# Nanobody mutations against a Nocardia NAD-binding protein

The target was an NAD-binding protein from Nocardia, and the sequence used may be only one domain of it. The site was mostly helical, taking in the start of the chain and a nearby loop.

Target sequence: MDAAPTVKIAVNYLILHALQALSESITLLQHAELDAGRFVEMINDSIFPGPVYGGYGNAIATSTFTPPGFTTTLGLKDLRLALSAADDLGTHLPTGPVLHDVFATAVEQIGAELDWASVAEVTRQRSTGRPR

Starting nanobody (VHH): QVQLQESGGGLVQPGGSLRLSCAASGSISDMDSMGWYRQAPGKQREPVAISVYVGVKYYAEPVKGRFTISRDNAQNKVYLQMNSLKPEDTAVYYCWLERFSTGEDSWGQGTQVTVSS

Backbone model:
């Protein structure tokens, strides 16, 4: 397997995790009735600077998923590339199936053409409590 | 589709240096990937130096420590500084770009680098 395509797959896999981590952290905060936009600003100003946490964090906090920078359909495709690469290389990805479940649900039930940050809506729909 | 144009190739003695430039015809985003591939006679095209998005750099083992990729997104350019050149570096060098939003590749026409006494 060529190293450059494998590095890109690994970076995309990190972004897929960041989207789900942000989805869960922001949903947790919103259920605690805390300001998610402020949270995104604080982590972007400290240990998570950059377009991934800042940009997608803001999109998730504000539920702004159009126009897509990268669609949920493309996100699912990239996730499947990571799972296939793991099989080829003999690498175990324990969180891969979890991400596949949420991204597949996002494509089917949230919107295939929305920005892939819209995967946050899967976590929101599966959260049973009301924001306090 | 982005048009890519390489420059800076040529003939150089072993141990010498060259700097390749690649100009893109359109805007380049921090989330786009860019880099350099090469194809030597009788071999498959191979990656040399890749900037995965703006910040994650990969170098092929034979060029590590000798080659440096850099990007200037404001000017829509990517560069390859090639130091301590060896005859084994002789190849056509291709600029490459992959759009983040579409996954589509763009390739330049290539520039010849020849390392010979």
């Amino acid at each position: 397997m060529d190293a450059a395509p494998t590095v890109k797959i690994a970076v995309n896999y990190l972004i897929l995790h960041a989207l789900q981590a942000l989805s869960e952290s922001i949903t947790l905060l919103q259920h605690a009735e805390l300001d998610a936009g402020r949270f995104v600003e604080m982590i972007n100003d400290s240990i998570f600077p950059g377009p991934v946490y800042g940009g997608y964090g803001n999109a998730i906090a504000t539920s702004t998923f159009t126009p897509p920078g990268f669609t949920t359909t493309l996100g699912l495709k990239d996730l499947r590339l990571a799972l296939s690469a793991a099989d080829d290389l003999g690498t175990h990805l324990p969180t891969g199936p979890v991400l596949h479940d949420v991204f597949a649900t996002a494509v089917e039930q949230i919107g295939a053409e929305l920005d892939w940050a819209s995967v946050a809506e899967v976590t929101r729909q599966r959260s049973t409590g009301r924001p306090r | 589709q982005v048009q890519l144009q390489e420059s800076g190739g040529g003939l150089v003695q072993p141990g010498g240096s060259l700097r390749l430039s690649c100009a893109a015809s359109g805007s380049i985003s921090d989330m786009d990937s860019m880099g350099w591939y090469r194809q030597a006679p009788g071999k498959q095209r191979e990656p040399v130096a890749i900037s995965v998005y703006v910040g994650v750099k990969y170098y092929a083992e034979p060029v590590k420590g000798r080659f440096t990729i850099s990007r200037d997104n404001a000017q829509n350019k990517v560069y390859l500084q090639m130091n301590s050149l060896k005859p084994e570096d002789t190849a056509v060098y291709y600029c490459w770009l992959e759009r983040f939003s579409t996954g589509e590749d763009s390739w330049g026409q290539g520039t010849q680098v020849t390392v010979s006494s």

All structures and effects on binding came from computational prediction, and none was measured. Residues were numbered sequentially along each chain, without an antibody numbering scheme. Each variant was made from, and compared with, the best design so far, called the incumbent. The starting nanobody could not be placed reliably on the target.

## Met31 to Trp

Binder Met31, in CDR1, had no assignable contacts because the starting pose was uncertain. Mutating it to Trp gave a better predicted binder, which became the incumbent. Trp31 rested against target Pro51 and Val52, and its broad indole ring probably anchored the loop on this nonpolar patch.

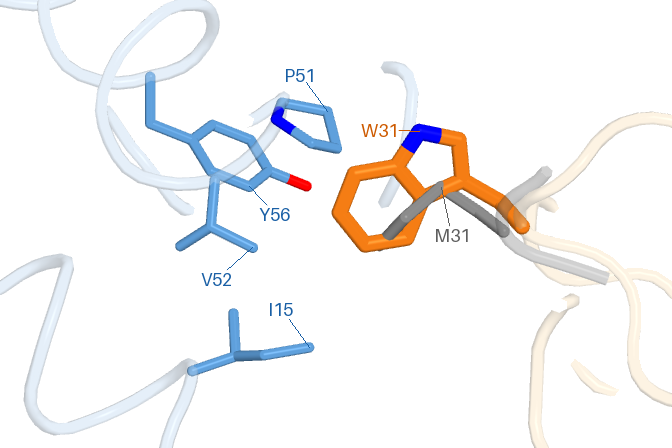
Binder Met31 to Trp near target Ile15, Pro51, Val52 and Tyr56, with the old side chain gray, the new one orange and target residues blue. Here and below, any dashes link polar atoms that lie close in one sampled model; some don't hold up in repeat predictions, and the text doesn't count them.

## Trp31 to Met, Val56 to Ile and Tyr58 to Trp

Binder Trp31 lay against target Pro51 and Val52, while in CDR2, Val56 met target Val11 and Tyr58 covered target Ala3 and Ala4. With all three mutated, the binder was expected to bind less avidly than the incumbent. The pose became uncertain again. Undoing Trp31 was a plausible cause, though the larger CDR2 side chains may have contributed.

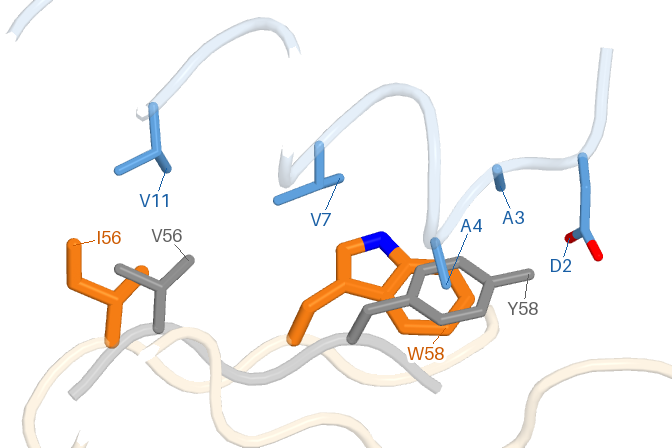
Binder Tyr58 to Trp and Val56 to Ile near target Asp2, Ala3, Ala4, Val7 and Val11.

## Tyr58 to Phe and Ser101 to Asp

Binder Tyr58 covered target Ala3 and Ala4, and Ser101, in CDR3, grazed target Gly69, Phe70 and Leu74. The pair of mutations was predicted to be strongly unfavorable for binding. No reliable pose remained. A carboxylate might sit poorly beside those nonpolar residues, but this variant alone could not separate the two changes.

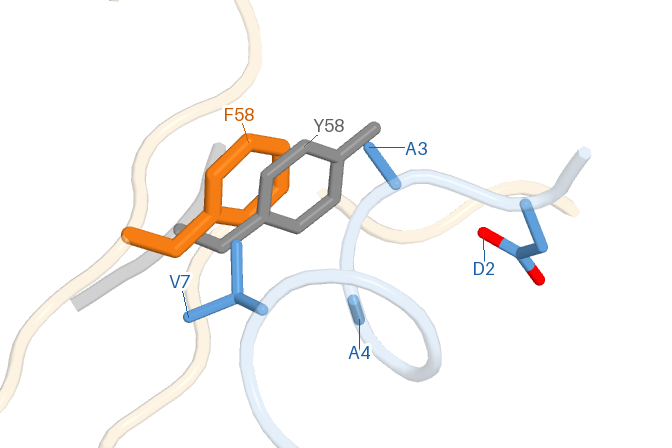
Binder Tyr58 to Phe near target Asp2, Ala3, Ala4 and Val7.

## Glu98 to Asp

Binder Glu98, in CDR3, formed a salt bridge with target Lys8. Shortening it to Asp seemed to leave predicted affinity intact, and the incumbent stayed. Asp98 kept the bridge and lay against the lysine, suggesting that either acid could reach it.

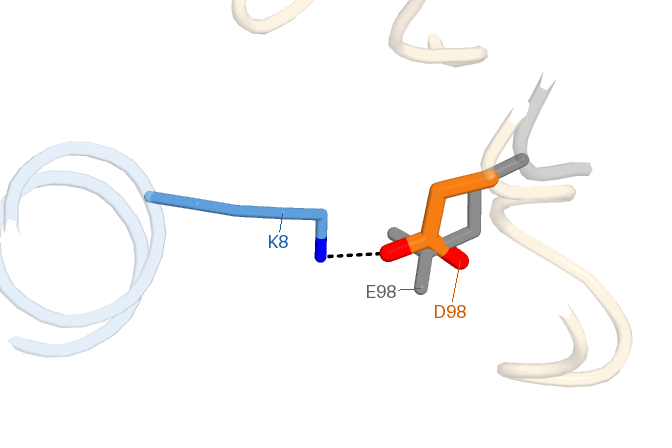
Binder Glu98 to Asp near target Lys8.

## Glu98 to Asp, Ser101 to Asp and Asp105 to Arg

In the binder's CDR3, Glu98 paired with target Lys8, Ser101 skimmed target Gly69, Phe70 and Leu74, and Asp105 had no stable contact. Together, the mutations gave a far worse predicted binder. Its placement was unresolved. Since Asp98 alone had been tolerated, suspicion fell on Asp101, the charge reversal at 105, or the combination.

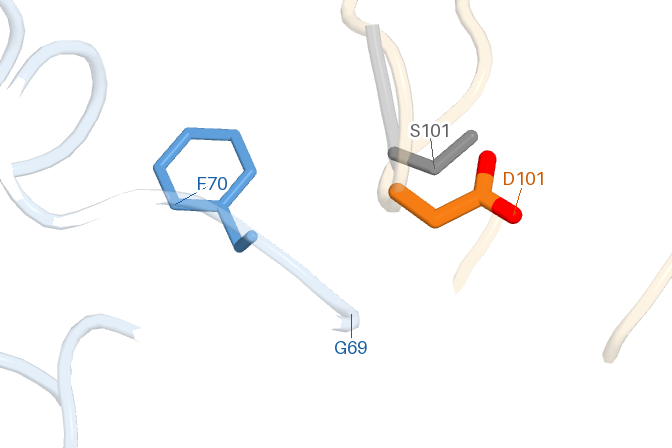
Binder Ser101 to Asp near target Gly69 and Phe70, with the variant laid onto the earlier design's pose.

## Ile50 to Val, Glu98 to Asp and Thr102 to Leu

Binder Ile50, in CDR2, brushed target Ala4, Glu98 bridged to target Lys8, and Thr102, in CDR3, lightly touched target Leu74. The variant was expected to bind far less avidly than the incumbent. It had no dependable pose, and the slight contacts of Ile50 and Thr102 did not explain so large a loss.

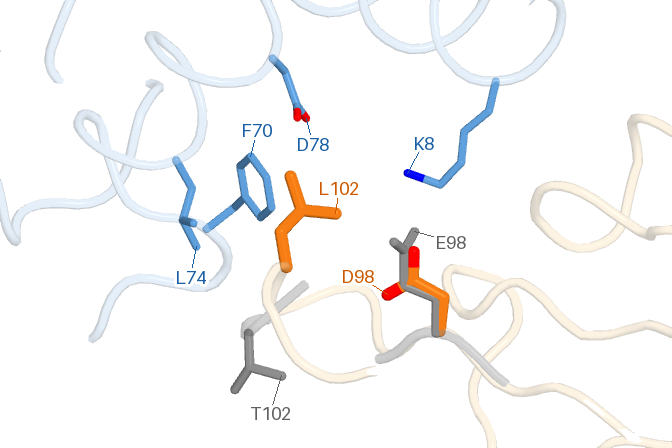
Binder Thr102 to Leu and Glu98 to Asp near target Lys8, Phe70, Leu74 and Asp78, with the variant laid onto the earlier design's pose.

## Ile50 to Leu and Ser101 to Arg

Binder Ile50 made marginal contact with target Ala4, as did Ser101 with target Gly69, Phe70 and Leu74. These mutations were computed to be strongly unfavorable for binding. The pose was again uncertain. Both charges had now fared badly at 101, hinting at limited room, although reshaping position 50 could also have mattered.

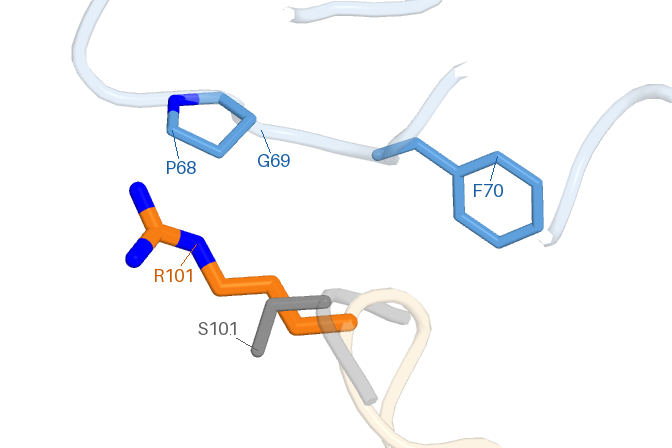
Binder Ser101 to Arg near target Pro68, Gly69 and Phe70.

## Tyr58 to Phe

Binder Tyr58 lay over target Ala3 and Ala4. Removing its hydroxyl seemed to leave modelled affinity intact, and the incumbent was retained. Phe58 covered the same alanines, and binder Trp31 gained contact with target Tyr56. The hydroxyl appeared dispensable, which pointed to Asp101 as the problem in the earlier pairing with Phe58.

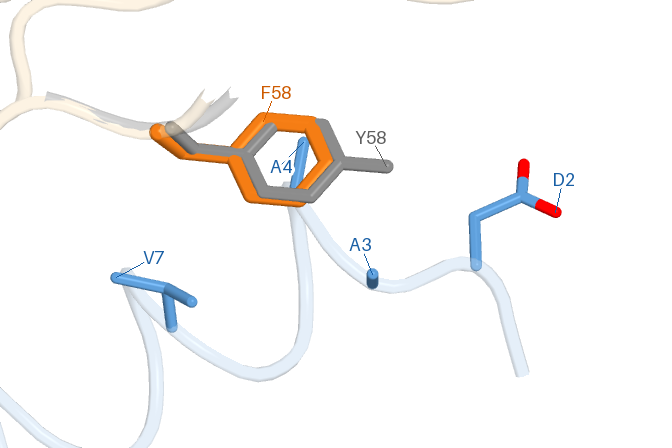
Binder Tyr58 to Phe near target Asp2, Ala3, Ala4 and Val7.

## Tyr53 to Phe and Ser101 to Leu

Binder Tyr53, in CDR2, rested on target Val11 and Ile15 and hydrogen-bonded to target Asn12. Ser101 grazed target Gly69, Phe70 and Leu74. Mutating both gave a far worse predicted binder. It could not be positioned with confidence. Phe lacks the hydroxyl for hydrogen bonding and Leu may have crowded the target loop, so either could have been responsible.

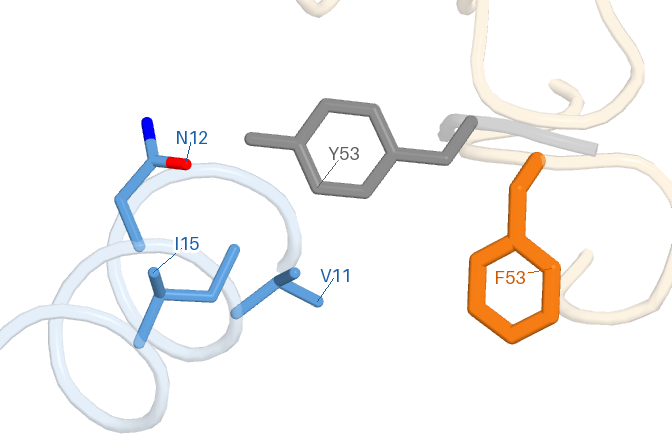
Binder Tyr53 to Phe near target Val11, Asn12 and Ile15.

## Val52 to Leu

Binder Val52, in CDR2, sat against target Lys8 and Val11. With Leu there, the binder was expected to bind about as avidly as the incumbent, which stayed. Leu52 kept Lys8 but lost Val11, while binder Trp31 picked up target Tyr56. These shifts may have offset each other.

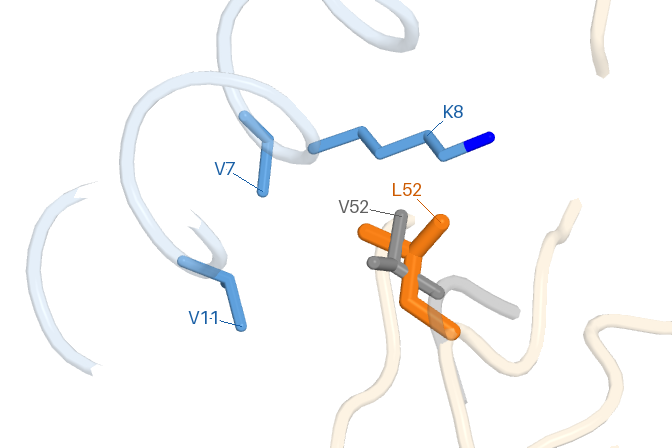
Binder Val52 to Leu near target Val7, Lys8 and Val11.

## Ser33 to Trp

Binder Ser33, in CDR1, only just reached target Lys8. Mutating it to Trp was predicted to be strongly unfavorable for binding. No trustworthy pose emerged, probably because the indole was too bulky for the space beside the target's first helix.

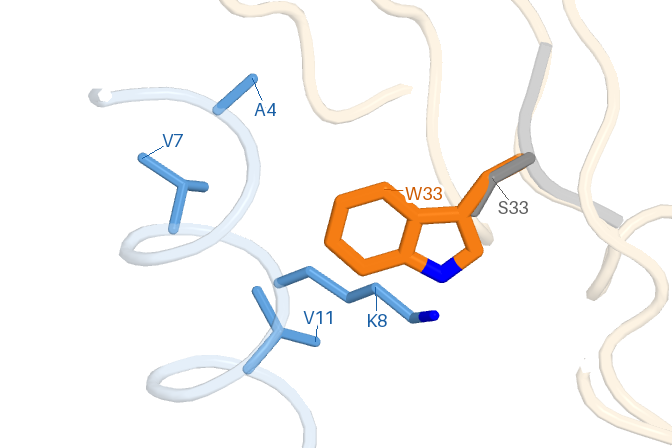
Binder Ser33 to Trp near target Ala4, Val7, Lys8 and Val11.

## Val52 to Ile and Tyr58 to Val

Binder Val52 contacted target Lys8 and Val11, and Tyr58 contacted target Ala3 and Ala4. The two mutations seemed to enhance predicted affinity, and the variant became the incumbent, retaining Trp31.

Ile52 met target Ala4, Val7 and Lys8, while Val58 met target Met1, Ala3, Ala4 and Val7. Binder Trp31 added target Ile15 and Tyr56, whereas binder Tyr53 lost Ile15 and framework Pro47 lost target Ala4. The branched aliphatic pair may have let the helix settle differently against CDR2, but neither mutation could be credited alone.

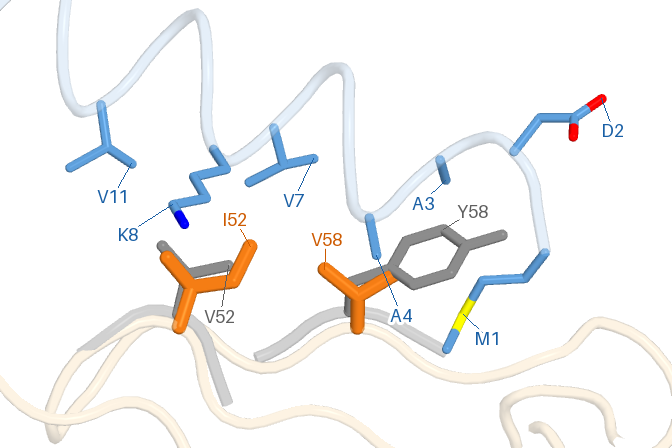
Binder Tyr58 to Val and Val52 to Ile near target Met1, Asp2, Ala3, Ala4, Val7, Lys8 and Val11.

## Ser33 to Asp

In the new incumbent, binder Ser33 had no persistent target contact. Mutating it to Asp gave a better predicted binder, which was carried forward. Asp33 formed a salt bridge with target Lys8, while binder Glu98 lost its own. Binder Tyr53 gained contact with Lys8 and regained target Ile15. A short acid apparently fitted where Trp had not, and complemented the lysine's charge.

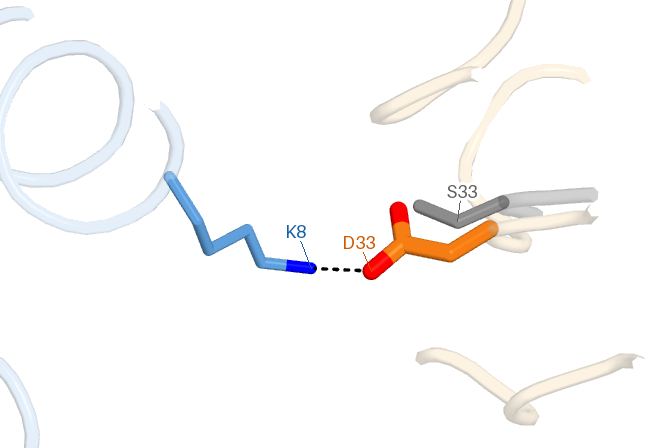
Binder Ser33 to Asp near target Lys8.

## Asp105 to Glu

Binder Asp105 made no lasting contact with the target. The Glu variant was expected to bind about as avidly as the incumbent, and was not kept. Glu105 also found no partner, as might be expected for a conservative change away from the interface.

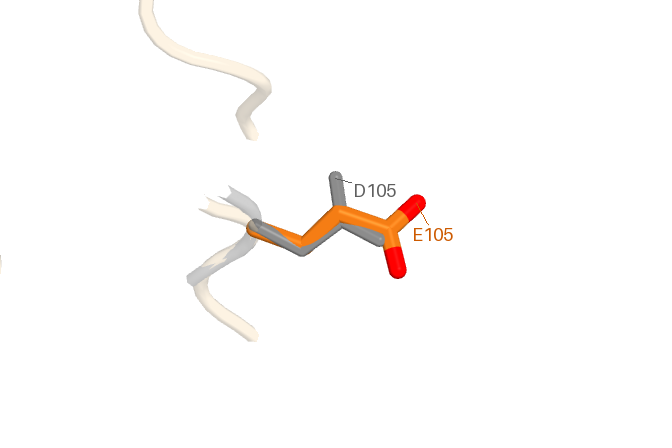
Binder Asp105 to Glu, with no target residue close enough to be drawn.

## Ile28 to Val, Gly55 to Ala and Gly103 to Gln

Binder Ile28 in CDR1, Gly55 in CDR2 and Gly103 in CDR3 all lacked stable target contacts. Together, the mutations were predicted to be favorable for binding, and the variant became the incumbent.

Gln103 lay against target Leu74, while Val28 and Ala55 had no lasting partners. Binder Val56 shifted from target Val11 to Val7, and binder Tyr53 lost target Ile15. The new Leu74 contact may have helped, as might stiffer loops after replacing glycines, but no mutation was isolated.

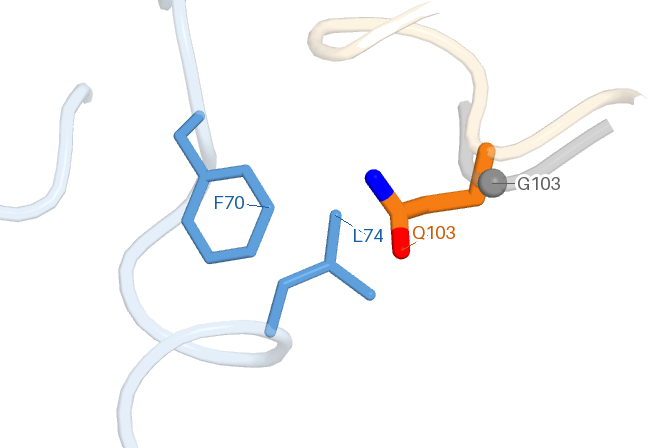
Binder Gly103 to Gln near target Phe70 and Leu74.

## The resulting design

The last incumbent was the best overall, with a confidently modelled interface and far better predicted binding than the start. It carried Val28, Trp31, Asp33, Ile52, Ala55, Val58 and Gln103. In its final model, both Asp33 and Glu98 bridged to target Lys8.

Final nanobody: QVQLQESGGGLVQPGGSLRLSCAASGSVSDWDDMGWYRQAPGKQREPVAISIYVAVKVYAEPVKGRFTISRDNAQNKVYLQMNSLKPEDTAVYYCWLERFSTQEDSWGQGTQVTVSS

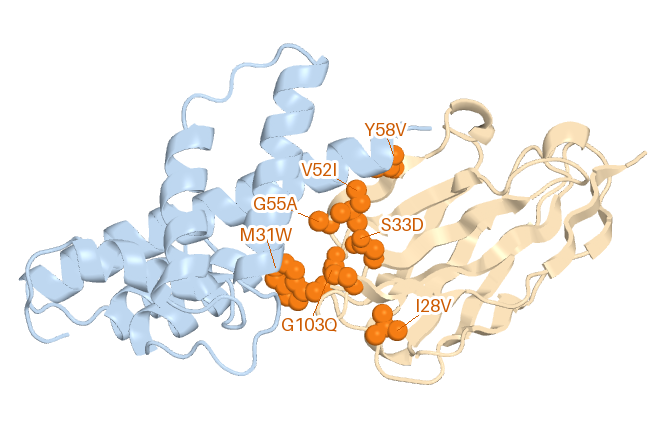
The final complex, with the target pale blue, the binder pale orange and side chains that differ from the start as orange spheres.

## What this target wants from a binder

The predictions favored a large aromatic at binder position 31, against target Ile15, Pro51, Val52 and Tyr56. They also favored acids around target Lys8, with Asp at binder position 33 and Glu at 98, where Asp had been tolerated earlier.

Along the target's first helix, they favored branched aliphatic side chains, with binder Ile50, Ile52, Val56 and Val58 together covering target Ala3, Ala4, Val7 and Lys8. Binder Tyr53 supplied a ring against target Lys8 and Val11 and a hydrogen bond to target Asn12. In CDR3, Phe100 covered target Gly69 and Phe70, and Gln103 reached target Leu74.

The predictions argued most directly against Trp at binder position 33 and a return to Met at 31. Every variant that enlarged Ser101, altered Ile50 or removed the Tyr53 hydroxyl also fared much worse, though those mutations were never tested alone.